# Reviewing a nanobody against ribosomal protein bS6

The starting design is a 124-residue nanobody modelled against the β-sheet of bS6, a small ribosomal subunit protein from Bacillota. All structures and outcomes here are computed predictions, untested by experiment.

Target sequence: MNKYETMFILKPELEEEAYDTLVERFKGILEGEGAEVTNVNRMGRRKLAYEVKKKFNEGYYVLFNYTGESRATDELERNFRISDDVIRYLFVKEEE

Starting design: EVQLLESGGGEVQPGGSLRLSCAASGFTYDLLLMSWYRQAPGKQREWVSTIILGVYTKYAESVKGRFTISRDNAKNTLYLQMSSLRAEDTAVYYCATSDSRNRHVVLLGDPDYWGQGTLVTVKP

Predicted starting complex, target first:
């Protein structure tokens, strides 16, 4: 079992119900791979903190804390990559 | 390649404050995770603080409430505002970052790039 954090950024123009649906879907993906989601923090809309050549200047930030095996992280990343609504993400594995 | 240059170290009395800076250069991509570490004489290097995506901040328990990490994205400069300094904070402080272009998972305790360090001495 490893400790992970993921921060992901969703398109800023979605309705609040869409954010609810996406957050529950991604949480369900982790749980479906046997992970335990220990914290969900919806940080809301914020200006993008980095000056990259992106078509967005805002995003809706979400943080998950979870424990699980690497396959849960791999599956969530796969789903982030194919989602039109996820504009950026990062996974952080905590050192033992 | 990424280069990190720390500055702002010096001597300070107990209870004093210092602000450390880390100038990042030599990159062609965003630095998504930036951290401060420190190493006291004769001890292992220890994690101090991390900022993720310029927004999410984490702190070691020993510095929580006394240190503040921040980042100026326009200047690509990382900061550590230190206050209520104690003798135990005496160390060489290092700026560090990880290359997230080639990894989908970044290891918090294993940065890819390190600065040369800046010495902070808190007098007894």
């Amino acid at each position: 079992m490893n400790k992970y954090e993921t921060m992901f950024i969703l398109k800023p123009e979605l309705e609040e119900e869409a954010y609810d649906t996406l957050v529950e879907r991604f949480k369900g993906i982790l749980e479906g791979e046997g992970a335990e989601v220990t914290n969900v923090n919806r940080m809301g809309r914020r200006k993008l903190a980095y000056e990259v050549k992106k078509k967005f200047n805002e995003g809706y930030y979400v943080l998950f804390n979870y424990t699980g095996e690497s396959r849960a992280t791999d599956e969530l990343e796969r789903n982030f990559r194919i989602s039109d609504d996820v504009i950026r993400y990062l996974f952080v594995k905590e050192e033992e | 390649e990424v280069q990190l240059l720390e500055s702002g170290g010096g001597e300070v009395q107990p209870g004093g404050s210092l602000r450390l800076s880390c100038a990042a250069s030599g990159f062609t991509y965003d630095l998504l995770l930036m951290s401060w570490y420190r190493q006291a004489p004769g001890k292992q290097r220890e994690w101090v603080s991390t900022i993720i995506l310029g927004v999410y901040t984490k702190y070691a328990e020993s510095v929580k409430g006394r240190f503040t990490i921040s980042r100026d994205n326009a200047k690509n400069t990382l900061y550590l505002q230190m206050s209520s300094l104690r003798a135990e904070d005496t160390a060489v402080y290092y700026c560090a970052t990880s290359d997230s272009r080639n990894r989908h998972v970044v290891l918090l305790g294993d940065p890819d790039y390190w600065g040369q360090g800046t010495l902070v001495t808190v007098k007894p």

Numbering runs sequentially along each chain, without an antibody scheme. In the binder's CDR1, Asp30 pairs with target Arg88, while Leu32 and Leu33 cover target Leu90. CDR2 lies over a hydrophobic patch around target Met7 and reaches the acidic Glu5 nearby. CDR3 runs alongside a target strand, hydrogen-bonding to its backbone at Phe91 and Lys93.

## Trial 1: Phe54, Tyr58 and Trp108

The binder takes phenylalanine in place of Gly54, tyrosine in place of Lys58 and tryptophan in place of Leu108. Gly54 grazes target Ala49, Lys58 forms salt bridges with target Glu5 and Glu94, and Leu108 meets target Val92 and the Lys93 backbone.

Predicted binding trails that of the starting design by a wide margin. No reliable pose emerges, so contacts cannot explain the result, though lost charge and added bulk are both plausible causes.

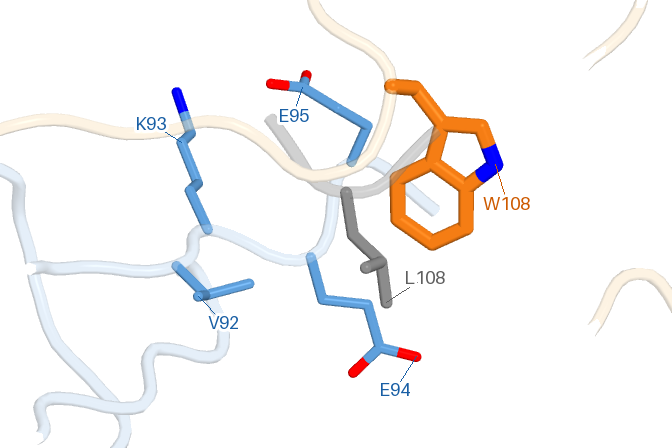
Tryptophan (orange) in place of Leu108 (gray), with target Val92, Lys93, Glu94 and Glu95 in blue. The close-ups each come from a single predicted structure, whose polar contacts are dashed; the text follows the consensus of the predictions, so the two can differ.

## Trial 2: Met53

CDR2 takes methionine in place of Leu53, which rests on target Met7 and Ile9. Checked in silico, this looks like an upgrade, and it becomes the current lead.

Met53 keeps those contacts and adds target Tyr61, Arg88, Tyr89 and Leu90. Its longer, unbranched chain probably follows the surface of the sheet better than leucine can.

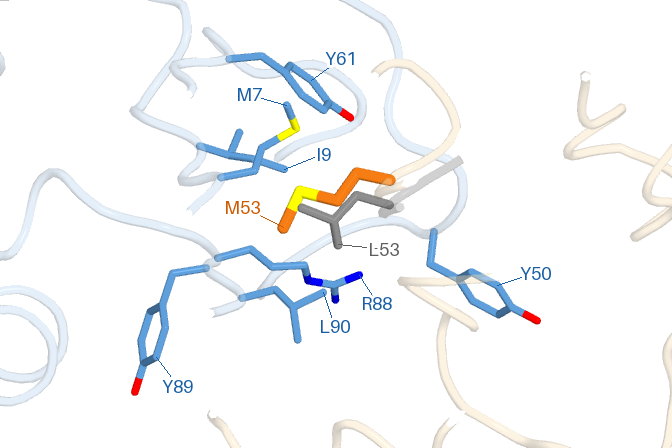
Methionine in place of Leu53, with target Met7, Ile9, Tyr61, Arg88, Tyr89 and Leu90.

## Trial 3: Thr100

CDR3 takes threonine in place of Ser100, which only brushes target Leu90. The binder bearing Thr100 is predicted to perform like the current lead, so serine stays.

The added methyl group lets the residue settle against target Leu90, apparently too small a gain to matter.

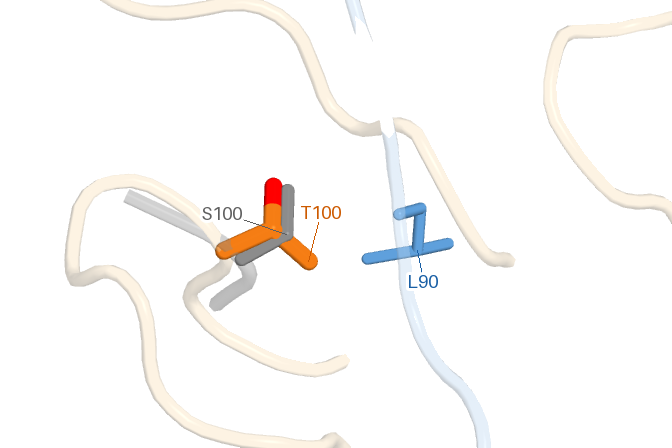
Threonine in place of Ser100, with target Leu90.

## Trial 4: Trp105, Tyr107 and Lys109

This trial puts tryptophan in place of Val105, tyrosine in place of Leu107 and lysine in place of Gly109. The old CDR3 residues touch target Phe91, Lys93 and, faintly, Glu95, respectively. Modelled binding falls behind that of the current lead, and the replacements are dropped.

The aromatics keep the same partners and Lys109 forms a salt bridge with target Glu95, but binder His104 stops resting against target Glu77. The larger rings may shift the loop, though no replacement is isolated.

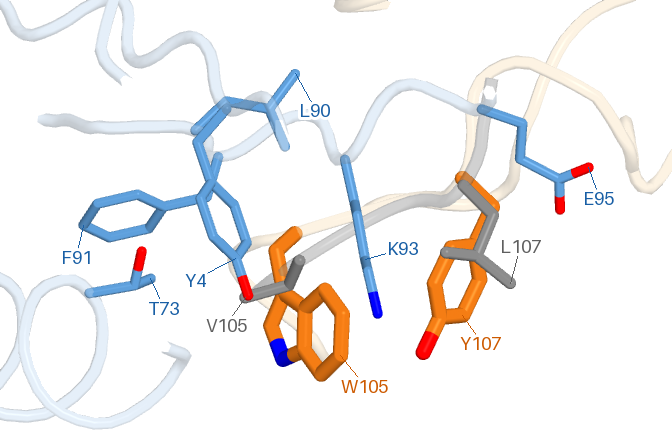
Tryptophan in place of Val105 and tyrosine in place of Leu107, with target Tyr4, Phe91 and Lys93.

## Trial 5: His106

Here CDR3 has histidine in place of Val106, whose backbone pairs with target Phe91 and Lys93. In silico this looks like a wash, and valine stays.

His106 leans on target Lys93 without the backbone pairing. Other contacts also loosen, while binder Arg71 and Arg103 reach target Tyr50 and Tyr89, respectively. The gains may offset the losses.

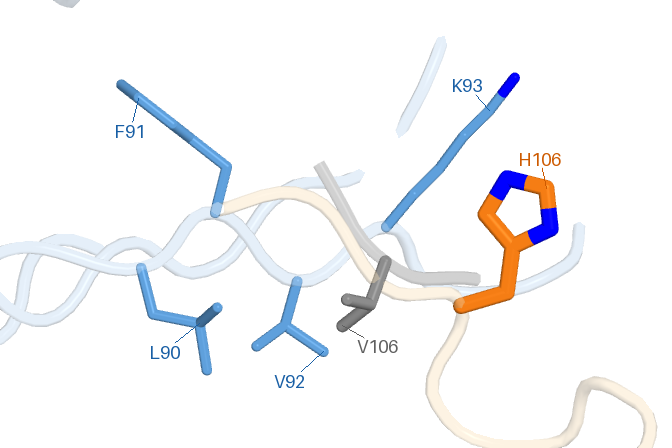
Histidine in place of Val106, with target Leu90, Phe91, Val92 and Lys93.

## Trial 6: His58, Tyr104 and Asp106

The replacements are histidine in place of Lys58, tyrosine in place of His104 and aspartate in place of Val106. Lys58 bridges target Glu5 and Glu94, His104 touches target Glu77 and Tyr89, and both CDR3 residues bond to the target backbone. The variant is predicted to underperform the current lead badly and is set aside.

His58 keeps only a hydrogen bond to target Glu5. Tyr104 moves to target Lys93, and binder Val105 takes over the backbone pairing, suggesting a slipped strand register. Either that or the lost salt bridges could be costly.

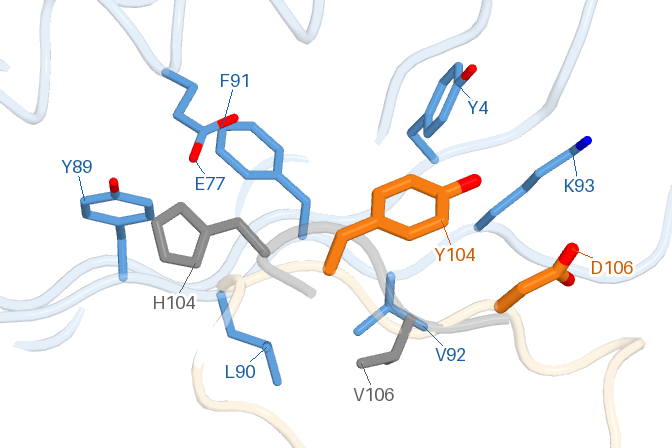
Tyrosine in place of His104 and aspartate in place of Val106, with target Glu77, Tyr89, Phe91 and Lys93.

## Trial 7: Arg104

The binder takes arginine in place of His104, which hydrogen-bonds to Glu77 on the target helix and to the target's Phe91 backbone. Computed binding resembles that of the current lead, which is retained.

Arg104 forms salt bridges with target Asp74 and Glu77 but gives up the backbone bond. Charge pairing at this probably exposed site may only repay that loss.

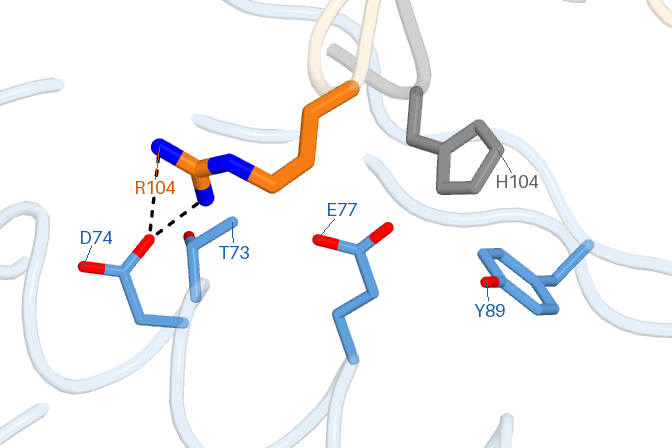
Arginine in place of His104, with target Thr73, Asp74, Glu77 and Tyr89.

## Trial 8: Thr106 and Asn108

CDR3 receives threonine in place of Val106 and asparagine in place of Leu108. Both old residues pair with the target backbone, and Leu108 also touches target Glu94. The prediction shows little difference, and neither replacement is kept.

Thr106 shifts to target Glu95, and Asn108 has no lasting partner. New contacts from binder Ile52 to target Val92 and binder Arg103 to target Tyr89 may compensate, but so much lost pairing at no cost is hard to explain.

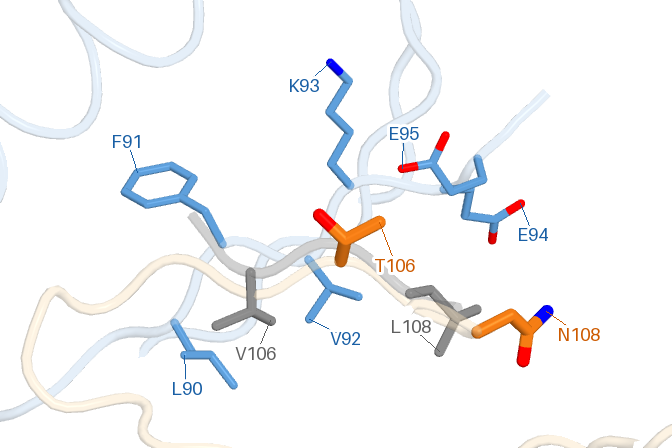
Threonine in place of Val106 and asparagine in place of Leu108, with target Phe91, Lys93, Glu94 and Glu95.

## Trial 9: Tyr104, Asn107 and Arg109

This trial combines tyrosine in place of His104, asparagine in place of Leu107 and arginine in place of Gly109. His104 meets target Glu77, Tyr89 and Phe91, Leu107 lies on target Lys93, and Gly109 skims target Glu95. The resulting binder outperforms the current lead in the model, and all three replacements carry forward.

Tyr104 hydrogen-bonds to target Asp74 and lies against Glu77 and Phe91, with its backbone bond intact. Arg109 rests on target Glu95, while Asn107 nearly leaves Lys93. Tyrosine plausibly helps by spanning helix and strand, but the credit belongs to the set.

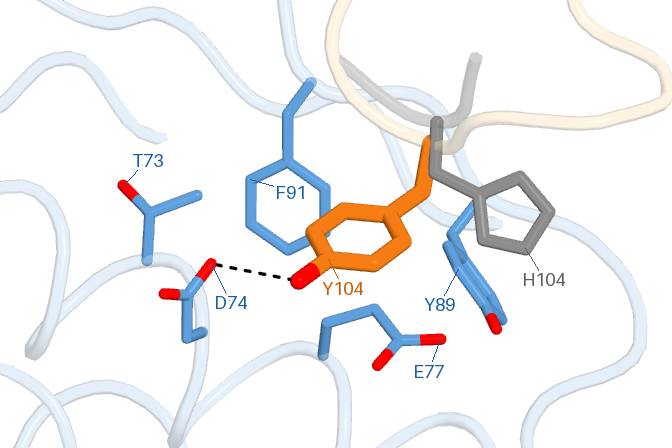
Tyrosine in place of His104, with target Asp74, Glu77 and Phe91.

## Trial 10: Glu32 and Arg104

The binder takes glutamate in place of Leu32, which covers target Leu90, and arginine in place of Tyr104, which spans target Asp74, Glu77 and Phe91. Predicted binding trails that of the current lead, so neither stays.

Glu32 forms a salt bridge with target Arg88, and Arg104 with target Asp74. However, position 104 loses target Phe91, and positions 32 and 106 leave target Leu90. The charge pairs seem a poor exchange for nonpolar contact and backbone pairing.

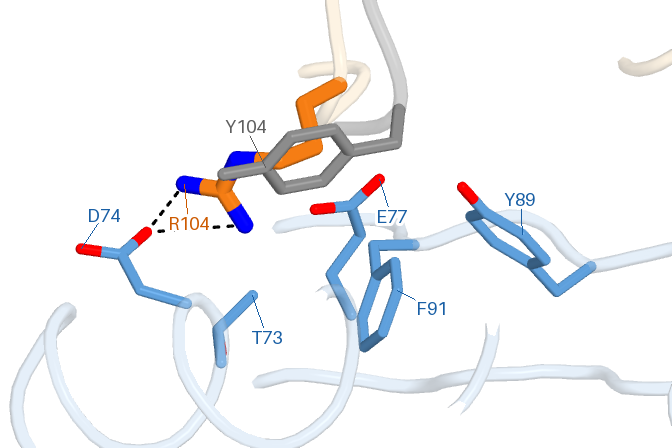
Arginine in place of Tyr104, with target Asp74, Glu77 and Phe91.

## Trial 11: Lys106

CDR3 takes lysine in place of Val106, which now touches target Leu90 and Val92 as well as pairing with the strand. Checked computationally, this looks like a downgrade, and valine stays.

Lys106 keeps its backbone bonds and target Leu90, but both it and binder Leu33 lose target Val92, and binder Leu108 loses its backbone bond. A long, charged side chain probably suits this nonpolar patch poorly.

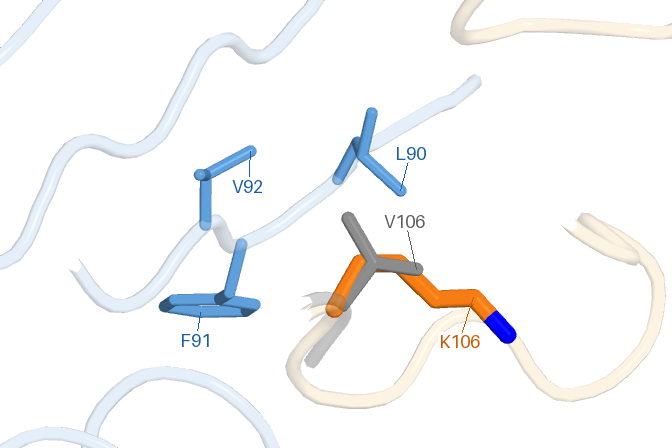
Lysine in place of Val106, with target Leu90, Phe91 and Val92.

## Trial 12: Arg56 and Phe107

The replacements are arginine in place of Tyr56 and phenylalanine in place of Asn107. In CDR2, Tyr56 hydrogen-bonds to target Glu5 and touches Met7, Met43 and Leu63, while Asn107 hardly reaches target Lys93. The binder bearing both is predicted to outperform the current lead and succeeds it.

Arg56 forms a salt bridge with target Glu5 while still lying on Met7 and Leu63, and Phe107 settles against target Lys93. Better charge matching, better cover of the lysine's aliphatic stem, or both could account for the gain.

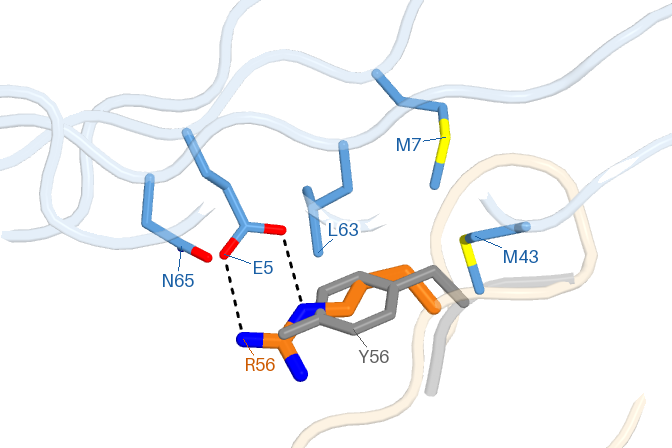
Arginine in place of Tyr56, with target Glu5, Met7, Met43 and Leu63.

## Trial 13: Trp108

Tryptophan in place of Leu108 now appears alone. The leucine touches target Val92 and Glu94 and bonds to the Lys93 backbone. Modelled binding falls short of the current lead's, so leucine stays.

Trp108 preserves these contacts, reaches target Glu5 and hydrogen-bonds to Glu94. The contacts do not explain the decline, though the large ring may fit with some strain.

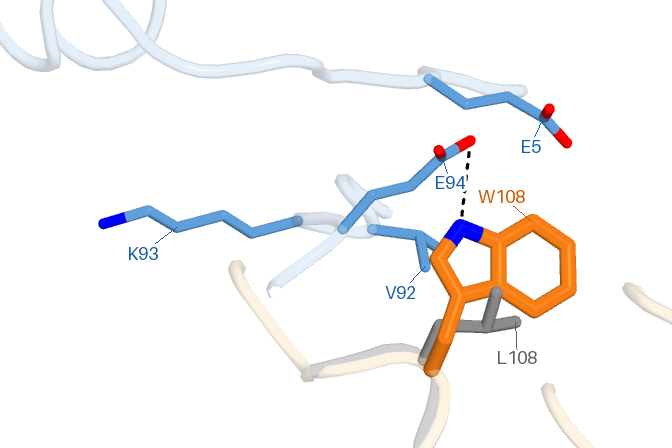
Tryptophan in place of Leu108, with target Glu5, Val92, Lys93 and Glu94.

## Trial 14: Val108

This trial puts valine in place of Leu108, along the same target stretch from Val92 to Glu94. In silico it looks like a downgrade and is not kept.

Val108 only grazes target Val92 and Lys93, and the backbone bond disappears. Valine probably lacks the reach needed in this lead, although the tolerance of Asn108 alongside Thr106 suggests that the requirement depends on the rest of the loop.

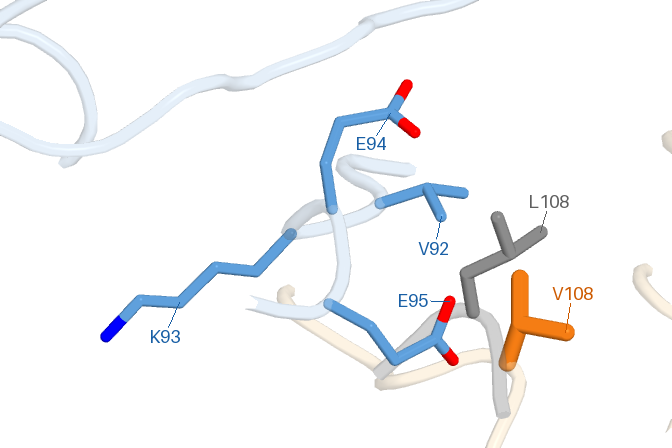
Valine in place of Leu108, with target Val92, Lys93 and Glu94.

## Trial 15: Asp33, Asn104 and Leu106

The binder takes aspartate in place of Leu33, asparagine in place of Tyr104 and leucine in place of Val106. Leu33 covers target Val92, Tyr104 spans target Asp74, Glu77 and Phe91, and Val106 rests on target Leu90. The variant is predicted to underperform the current lead by far and is dropped.

Asp33 finds no stable partner, and Asn104 turns to target Glu77 and Tyr89. Leu106 keeps valine's contacts, but binder Leu108 loses its backbone bond. Charge beside the nonpolar patch is a likely contributor, though it is not tested alone.

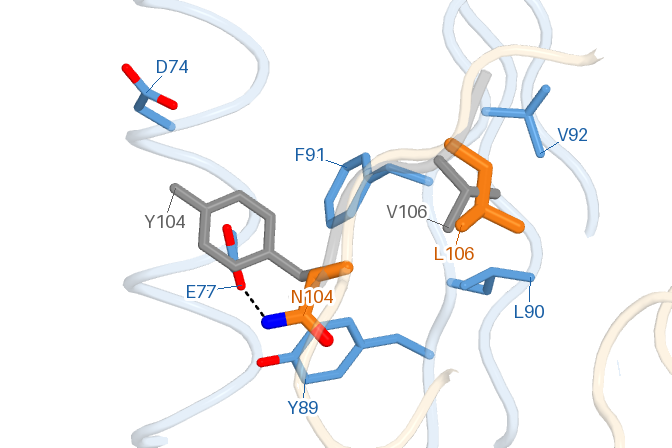
Asparagine in place of Tyr104 and leucine in place of Val106, with target Glu77, Tyr89, Leu90 and Phe91.

## Trial 16: Thr32 and Trp104

This trial pairs threonine in place of Leu32 with tryptophan in place of Tyr104. Leu32 lies on target Arg88 and Leu90, and Tyr104 links the target's Asp74 and Glu77 to its Phe91. Computed binding trails that of the current lead, which stands.

Thr32 scarcely reaches leucine's partners. Trp104 spreads onto target Thr73 and Tyr89 but loses the hydrogen bond to Asp74. Either loss could outweigh the broader aromatic contact.

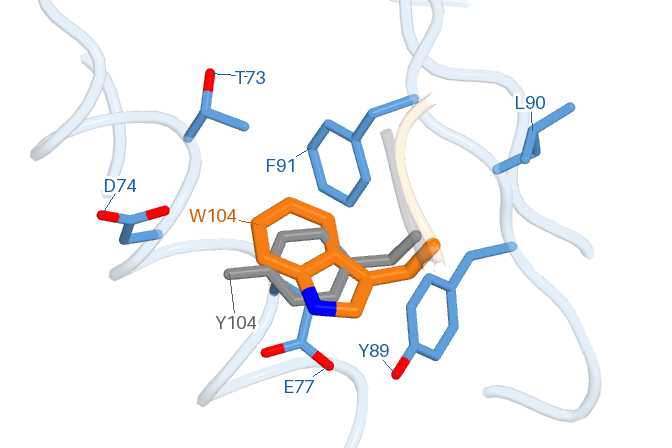
Tryptophan in place of Tyr104, with target Thr73, Asp74, Glu77, Tyr89 and Phe91.

## The design with Met53, Arg56, Tyr104, Phe107 and Arg109

The best design overall comes from trial 12. It is predicted to bind far better than the start, and its interface is modelled with confidence.

Final sequence: EVQLLESGGGEVQPGGSLRLSCAASGFTYDLLLMSWYRQAPGKQREWVSTIIMGVRTKYAESVKGRFTISRDNAKNTLYLQMSSLRAEDTAVYYCATSDSRNRYVVFLRDPDYWGQGTLVTVKP

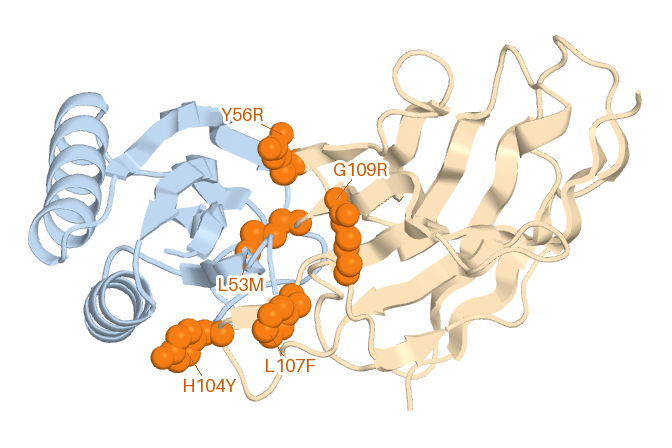
The whole complex, with the target pale blue, the binder pale orange and side chains that differ from the start as orange spheres.

## What the predictions favor against bS6

The predictions favor nonpolar cover of the target sheet, bordered by matching charges. Methionine at binder position 53, over target Met7 and Ile9, is the only gain traced to a single replacement. Binder Leu32, Leu33 and Val106 cover the target's Leu90 and Val92 patch, and binder Val55 covers target Met43 and Tyr61. At the border, binder Arg56 and Lys58 meet the acidic site formed by target Glu5 and Glu94, while binder Asp30 pairs with target Arg88.

In CDR3, the favored arrangement pairs the backbones of positions 104, 106 and 108 with target Phe91 and Lys93. It has tyrosine at 104 reaching the helix, phenylalanine at 107 and arginine at 109, each supported only in combination. At 108, leucine fares better than either valine or tryptophan.

The predictions argue against lysine at 106 and, less directly, against acidic or small polar residues over the nonpolar patch and against removing Lys58. An added salt bridge or larger ring does not reliably improve predicted binding, especially when existing contacts give way to accommodate it.